# A nanobody against tubulin-specific chaperone A

## The starting interface

The starting design was a 116-residue nanobody (VHH) that sat against a helical surface of tubulin-specific chaperone A from Hymenoscyphus. Every structure and every effect on binding described here was predicted by computation, not measured.

Target, possibly one domain of the protein: MSTPSSTPASQSTNTQTPLQIAEAKMKAAGSKQLEIRYRNWVLAQPKLNEVRQDMKDIYEHMRPLITKYNKAVDEKDEAIAKEAGKEIYHLELHLDHLNQLVNESIPEQNWKEEYDADQEILNAFEEMSALKESST

Starting design: EVQLQASGGGLVQAGGSLRLSCAASRSIFNALGSGWYRQAPGKQRELVASILFTGRTNYPDSVKGRFAISRDNAENTVYLQMNSLKPEDTAVYYCNTRYGFDEEFWGQGTQVTVSS

Predicted complex (target, then binder):
């Protein structure tokens, strides 16, 4: 069976090999996936702004408590560790509630974007695998 | 950027078990909490397990009693033990860890496929 003459891609001045193109697609898909997840977690709908501010305030409050807890544990100060741990625990319960509100409010189009980005990564992986097998 | 290395995915028969691992650098391990998420084709990404700084865990009803998150501070690793697997558990699984409100780090996804 005769093979047709290969016709250069529409970018005939491009010197990249097919494998190099597939590797670039994999890197771009990975970066896009991270950006979409950041958007879903940080840039979600404006109606969530109050919830996000409450969550931010809780995280900012938890960090010095975690530092205090860790120092108390290192110094074997059980009373301070117990008090800090109790405060952290109650803040974690509040976060659980706020996380539920965020998860219930993220619109369907954001999940489609995450699905599509994951599919780009899988497709790029399949392309790279096929090109590597054909070159052996 | 901070390394999270997720591993342990694969193909398994329904009713089987699988253990996923997520190794992190010490700088972000067990900061504010860690979690496992999954996303199946055409569906929303969902949390399947979380573990917080105090060790508290949370699971949605769809996996409660079957999945267990744990951590090993000495190895800087978070695990997801998945038991009694069903075909509907088929998805790409992702781990994350949270260092602050805007400081969340994700691992690469690992495919889990459960055949009937």
């Amino acid at each position: 069976m005769s093979t047709p003459s290969s016709t250069p891609a529409s970018q005939s001045t491009n010197t990249q090999t097919p494998l190099q193109i597939a590797e670039a697609k994999m890197k771009a898909a990975g970066s896009k996936q991270l950006e979409i997840r950041y958007r879903n977690w940080v840039l979600a709908q404006p109606k969530l702004n109050e919830v996000r501010q409450d969550m931010k305030d809780i995280y900012e409050h938890m960090r010095p408590l975690i530092t205090k807890y860790n120092k108390a544990v290192d110094e074997k100060d059980e009373a301070i560790a117990k008090e800090a741990g109790k405060e952290i625990y109650h803040l974690e319960l509040h976060l659980d509630h706020l996380n539920q509100l965020v998860n219930e409010s993220i619109p369907e189009q954001n999940w489609k974007e995450e699905y599509d980005a994951d599919q780009e990564i899988l497709n790029a992986f399949e392309e790279m695998s096929a090109l590597k097998e054909s070159s052996t | 950027e901070v390394q999270l290395q997720a591993s342990g995915g694969g193909l398994v028969q329904a009713g089987g078990s699988l253990r996923l691992s997520c190794a992190a650098s010490r700088s972000i391990f067990n900061a504010l909490g860690s979690g496992w998420y999954r996303q199946a084709p055409g569906k929303q990404r969902e949390l399947v397990a979380s573990i917080l700084f105090t060790g508290r865990t949370n699971y949605p009803d769809s996996v409660k009693g079957r999945f267990a998150i744990s951590r090993d501070n000495a190895e800087n690793t978070v695990y997801l033990q998945m038991n009694s697997l069903k075909p509907e558990d088929t998805a790409v699984y992702y781990c994350n860890t949270r260092y602050g409100f805007d400081e969340e780090f994700w691992g690469q996804g690992t495919q889990v496929t459960v055949s009937s």

Residues are numbered sequentially along each chain, without an antibody scheme. In CDR1, L32 lay against target Y59 and M62. In CDR2, L52, F53 and T54 gathered around target E92, while R56 formed a salt bridge with target D96. In CDR3, R98 met target Y59, Y99 met target R63, and F101 covered target R52, M55, K56 and Y59. Framework Q44 touched target W111.

Each trial made one mutation in the template, the best design up to that point, and was compared with it.

## Binder positions 52 and 32

Trial 1 made L52I in CDR2, where the leucine rested on target E92. The variant ranked lower and was dropped. It had no reliable pose, but branching next to the backbone may have fitted this position poorly.

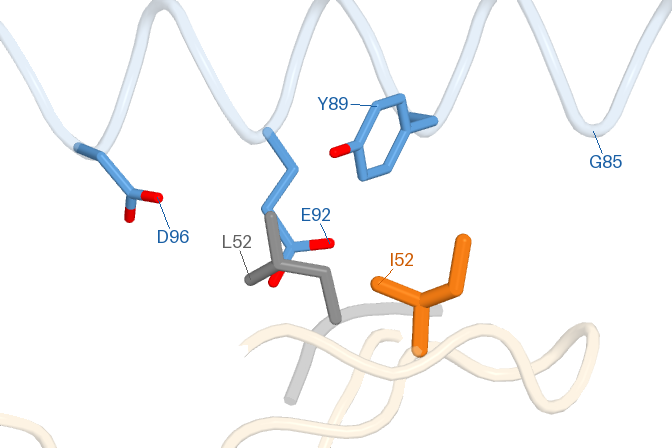
L52I beside target G85, Y89, E92 and D96, with the old side chain gray, the new one orange and target residues blue. These views use one predicted model apiece and draw its polar contacts as dashes; some don't hold up in repeat predictions, and the text doesn't count them.

Trial 2 made L32P, replacing the CDR1 leucine that touched target Y59 and M62. The calculation favored it, and it became the template. Proline lay against target Y59 and I66, and binder N30 gained a hydrogen bond to target N70, although binder T54 and Y99 stopped packing against target Y89 and R63, respectively. The compact ring probably steadied the loop in a useful shape.

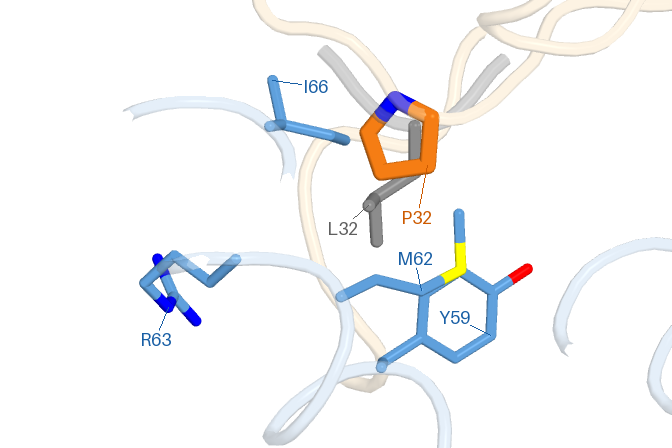
L32P with target Y59, M62, R63 and I66.

Trial 3 changed the leucine against target E92 with L52Q. This ranked higher and was carried forward alongside L32P. Glutamine kept the contact, and new salt bridges joined binder R56 to target E92 and framework R45 to target E114. A neutral, polar amide plausibly suited this acidic patch better than a hydrocarbon did.

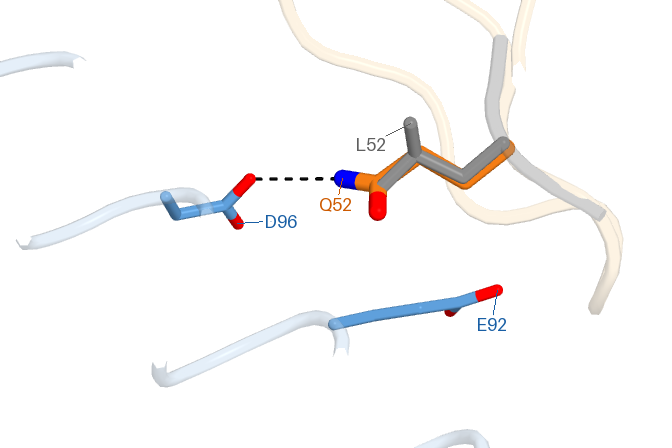
L52Q with target E92 and D96.

Trial 4, P32G, removed the ring that sat on target Y59 and I66. It was disfavored. Glycine only grazed I66, and the pose shifted: binder R26 gained a salt bridge to target D74, but binder F29 left target N70 and N30 lost its hydrogen bond there. Less packing surface and a looser loop were the likely costs.

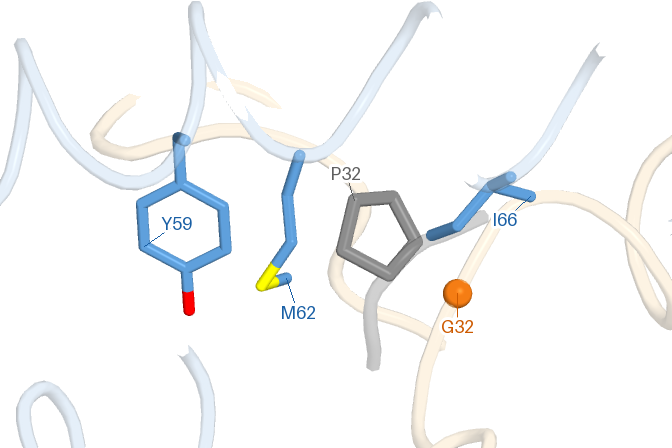
P32G with target Y59, M62 and I66.

## The CDR2 arginine and CDR3

Trial 5 made R56F, at an arginine that leaned on target Y89 and formed salt bridges with E92 and D96. The variant ranked far lower. It could not be placed with confidence, probably because an uncharged ring could not replace the pairing with those carboxylates.

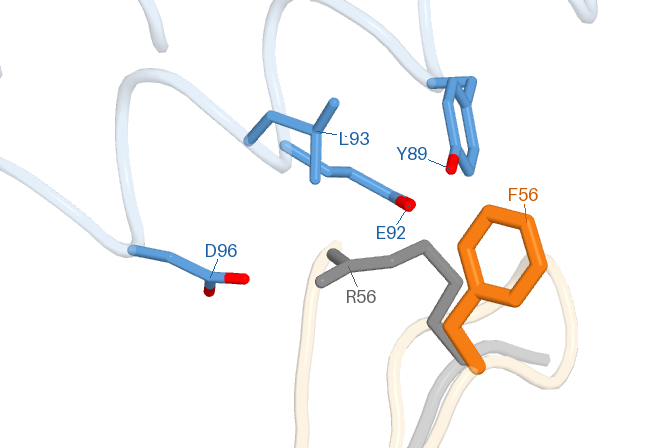
R56F laid onto the template's pose, with target Y89, E92, L93 and D96.

Trial 6 made R98F in CDR3, where arginine both packed against target Y59 and hydrogen-bonded to it. The calculation strongly disfavored the change. Phenylalanine still touched Y59, but the hydrogen bond was gone, as was the salt bridge from binder R45 to target E114. Packing alone was apparently not enough here.

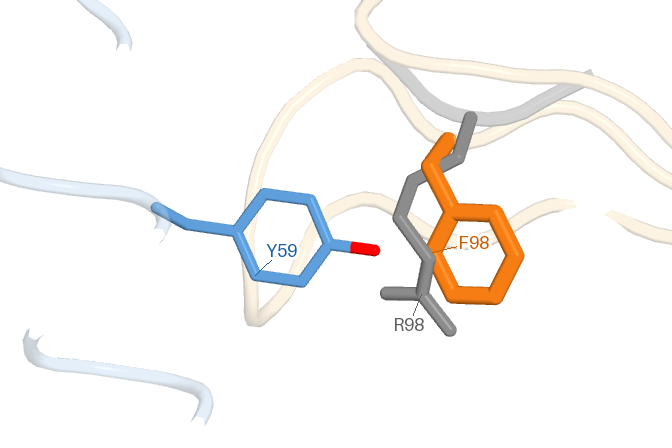
R98F with target Y59.

Trial 7, Y99R, changed the neighboring tyrosine, which had no lasting target contact in the template. It ranked far lower. No dependable pose emerged, and the contacts did not explain the loss, though the tyrosine may have supported the shape of CDR3.

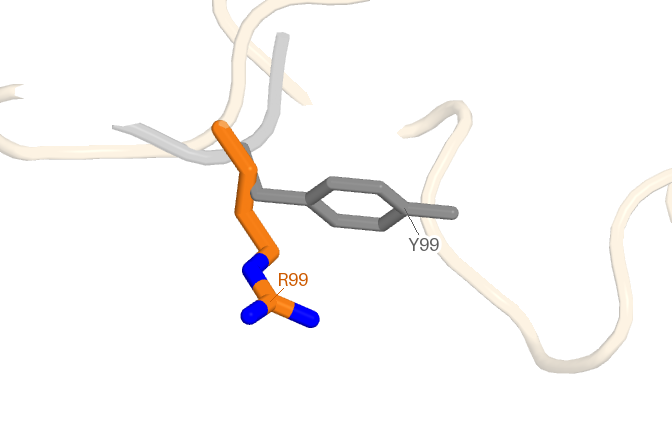
Y99R laid onto the template's pose, with no target residue near enough to draw.

## The CDR2 threonine

Trial 8 made T54Y. The threonine touched target I88 and E92, hydrogen-bonding to E92 through both backbone and side chain. The mutation was strongly disfavored. Tyrosine lay against target Y69 and G85 instead, without those bonds, and framework contacts with target E114 and I121 disappeared. The ring was probably too large for the threonine's place.

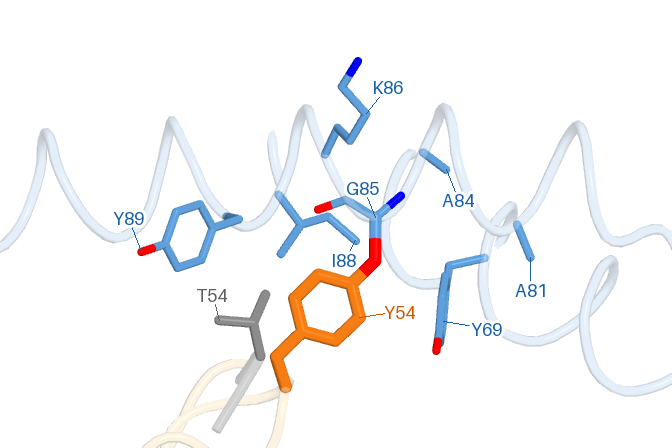
T54Y among target residues including Y69, G85, I88 and Y89.

Trial 9 made T54I, at the same threonine beside target I88 and E92. It ranked about level with the template, which kept threonine. Isoleucine touched target Y69, G85 and E92 and retained the backbone hydrogen bond to E92, while the backbone of binder F29 gained one to target N70. This suggested that a compact, beta-branched shape mattered more than the hydroxyl.

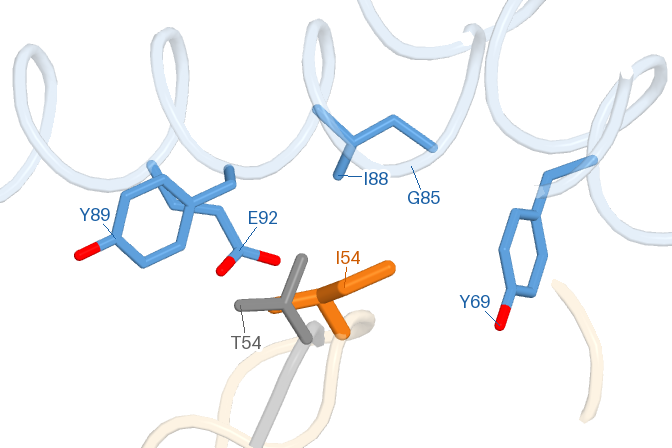
T54I with target Y69, G85, I88, Y89 and E92.

## CDR1 along the target helix

Trial 10 made F29I, where phenylalanine rested on target N70. The ranking was essentially unchanged, and the mutation was not kept. Isoleucine also touched N70 and added a backbone hydrogen bond to it. The pose shifted, trading framework contacts with target W111 and Y115 for others with Q33, L34 and I121. An aromatic ring seemed dispensable here.

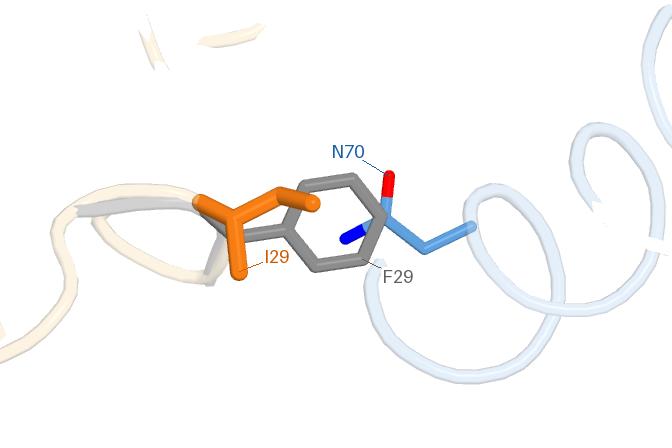
F29I beside target N70, with the old binder laid onto the new pose.

Trial 11, P32W, replaced the proline lying on target Y59 and I66. It ranked far below the template. Tryptophan reached both residues and target R63 as well, but binder F53 lost touch with target N70 and binder R45 lost its salt bridge. Extra bulk, or the loss of proline's constraint, may have unsettled the surrounding interface.

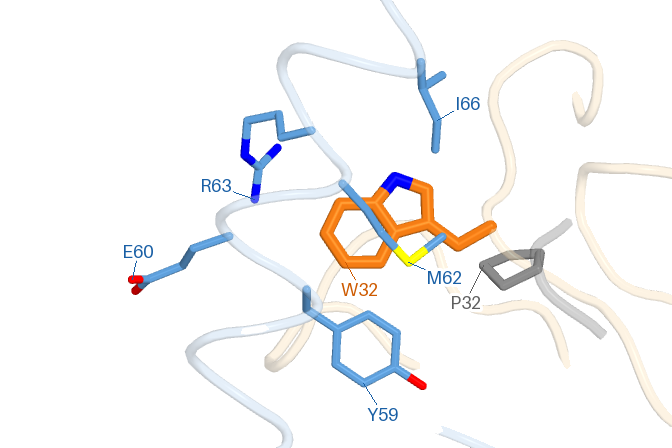
P32W with target Y59, E60, M62, R63 and I66.

## CDR2 at the acidic patch

Trial 12 made Q52N, shortening the side chain that met target E92 by one carbon. The calculation strongly disfavored it. There was no trustworthy pose to inspect, but the amide may have needed glutamine's reach.

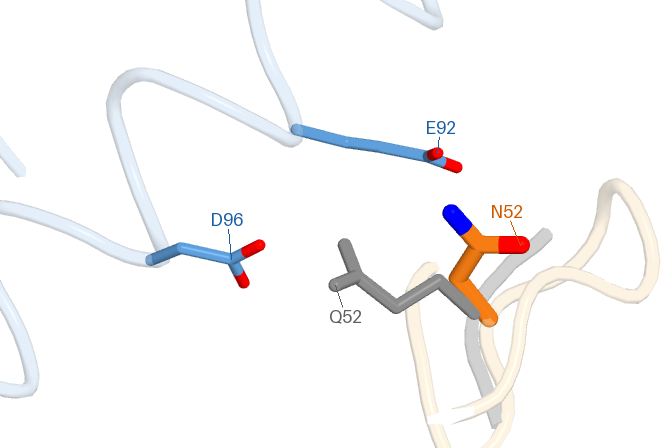
Q52N laid onto the template's pose, with target E92 and D96.

Trial 13, Q52E, exchanged that same amide against target E92 for a carboxylate. The variant ranked far lower. Its placement was uncertain; with length preserved, repulsion from target E92 and D96 was the likeliest cause.

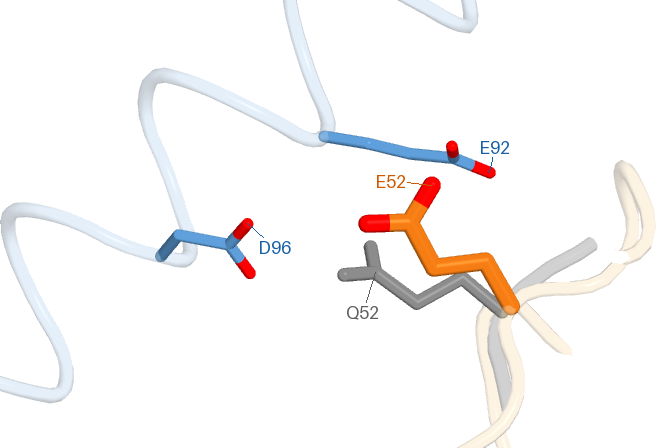
Q52E laid onto the template's pose, with target E92 and D96.

Trial 14 made T54P, at the threonine that touched target I88 and hydrogen-bonded to E92. It was heavily disfavored, and no convincing pose was found. Proline lacks both a backbone NH and a hydroxyl, so it presumably could not bond to E92, and it may also have bent the loop.

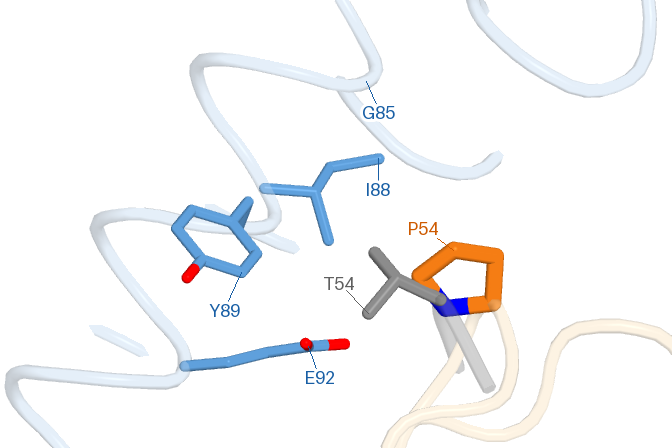
T54P laid onto the template's pose, with target G85, I88, Y89 and E92.

## CDR1 and CDR2 around target N70 and I88

Trial 15 made N30M in CDR1, where asparagine lay against target I66 and hydrogen-bonded to N70. It ranked far lower. The complex could not be modelled reliably, perhaps because the longer, nonpolar methionine could not reproduce the amide's hydrogen bond.

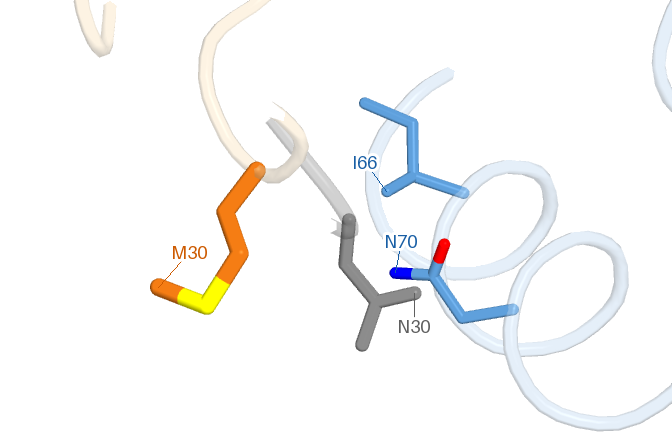
N30M with target I66 and N70.

Trial 16, T54Q, put a longer polar residue in place of the threonine against target I88 and E92. The calculation strongly disfavored it, and the pose was left unresolved. Since isoleucine had been tolerated, shape again seemed to count for more than polarity at this position.

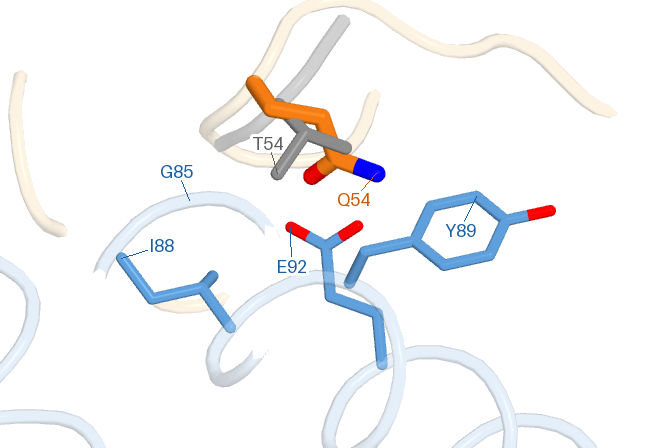
T54Q laid onto the template's pose, with target G85, I88, Y89 and E92.

Trial 17 made F53L. The ring sat among target I66, Y69, N70 and I88, and its backbone hydrogen-bonded to target E92. The variant ranked far lower and had no well-defined placement. Leucine, though hydrophobic, probably could not fill the space taken by the broad, flat ring.

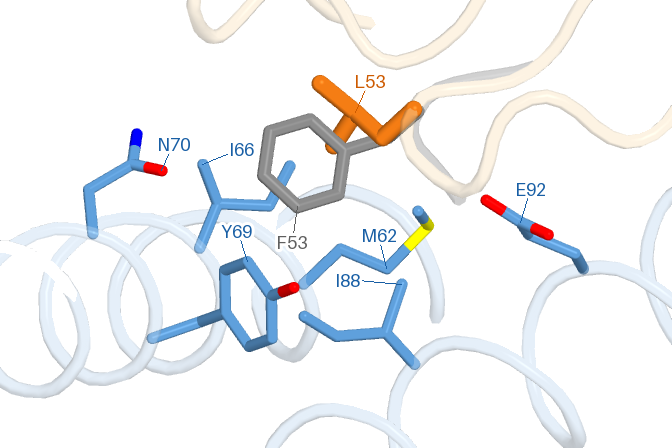
F53L laid onto the template's pose, with target M62, I66, Y69, N70, I88 and E92.

Trial 18 made F29R, at the CDR1 phenylalanine touching target N70. It ranked higher and became the template. Arginine kept that contact, added a backbone hydrogen bond to N70 and formed a salt bridge with target D74. The pose shifted, returning binder T54 to target Y89 and giving up framework contacts with target W111 and Y115. Isoleucine had made the same backbone bond without ranking higher, so the charge pair was the likely source of the gain.

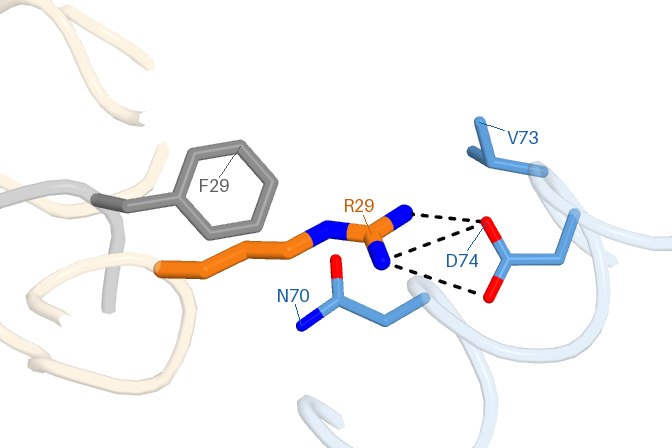
F29R with target N70, V73 and D74.

## The whole interface

The best design carried F29R/L32P/L52Q and ranked far higher than the start. Its predicted interface was of moderate confidence, and in it binder Q52 also hydrogen-bonded to target D96.

Final design: EVQLQASGGGLVQAGGSLRLSCAASRSIRNAPGSGWYRQAPGKQRELVASIQFTGRTNYPDSVKGRFAISRDNAENTVYLQMNSLKPEDTAVYYCNTRYGFDEEFWGQGTQVTVSS

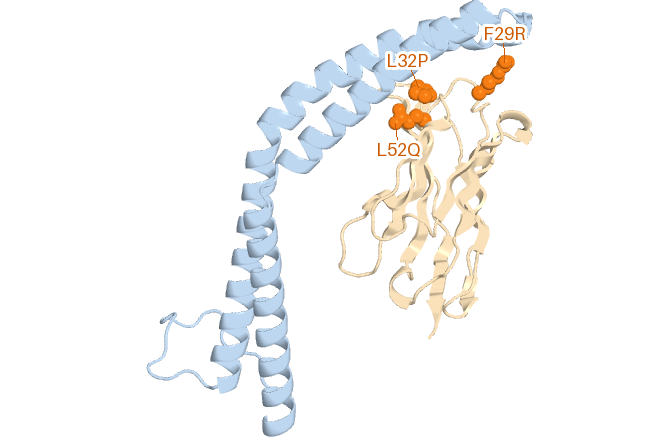
The final complex, with the target pale blue, the binder pale orange and the side chains of F29R/L32P/L52Q as orange spheres.

The predictions favored a binder that covered the target's hydrophobic helical surface and met the acids beside it with positive or neutral polar groups. In CDR2, that meant an aromatic F53 against target I66, Y69 and I88, with glutamine at 52 and arginine at 56 facing target E92 and D96. Position 54 suited threonine or isoleucine, both of which preserved the backbone bond to target E92.

In CDR1, the preferred residues were arginine at 29 for target D74, asparagine at 30 for target N70, and proline at 32 against target Y59 and I66. In CDR3, the calculation preferred to keep R98, with its hydrogen bond to target Y59, and Y99, despite its lack of steady contact. Binder F101 stayed in the interface but was never varied.

The predictions argued against acidic, shorter or beta-branched side chains at binder position 52, long residues or proline at 54, and glycine or tryptophan at 32. They also disfavored trading the ring at 53 for leucine, or the polar groups at 30, 56 and 98 for hydrophobic ones.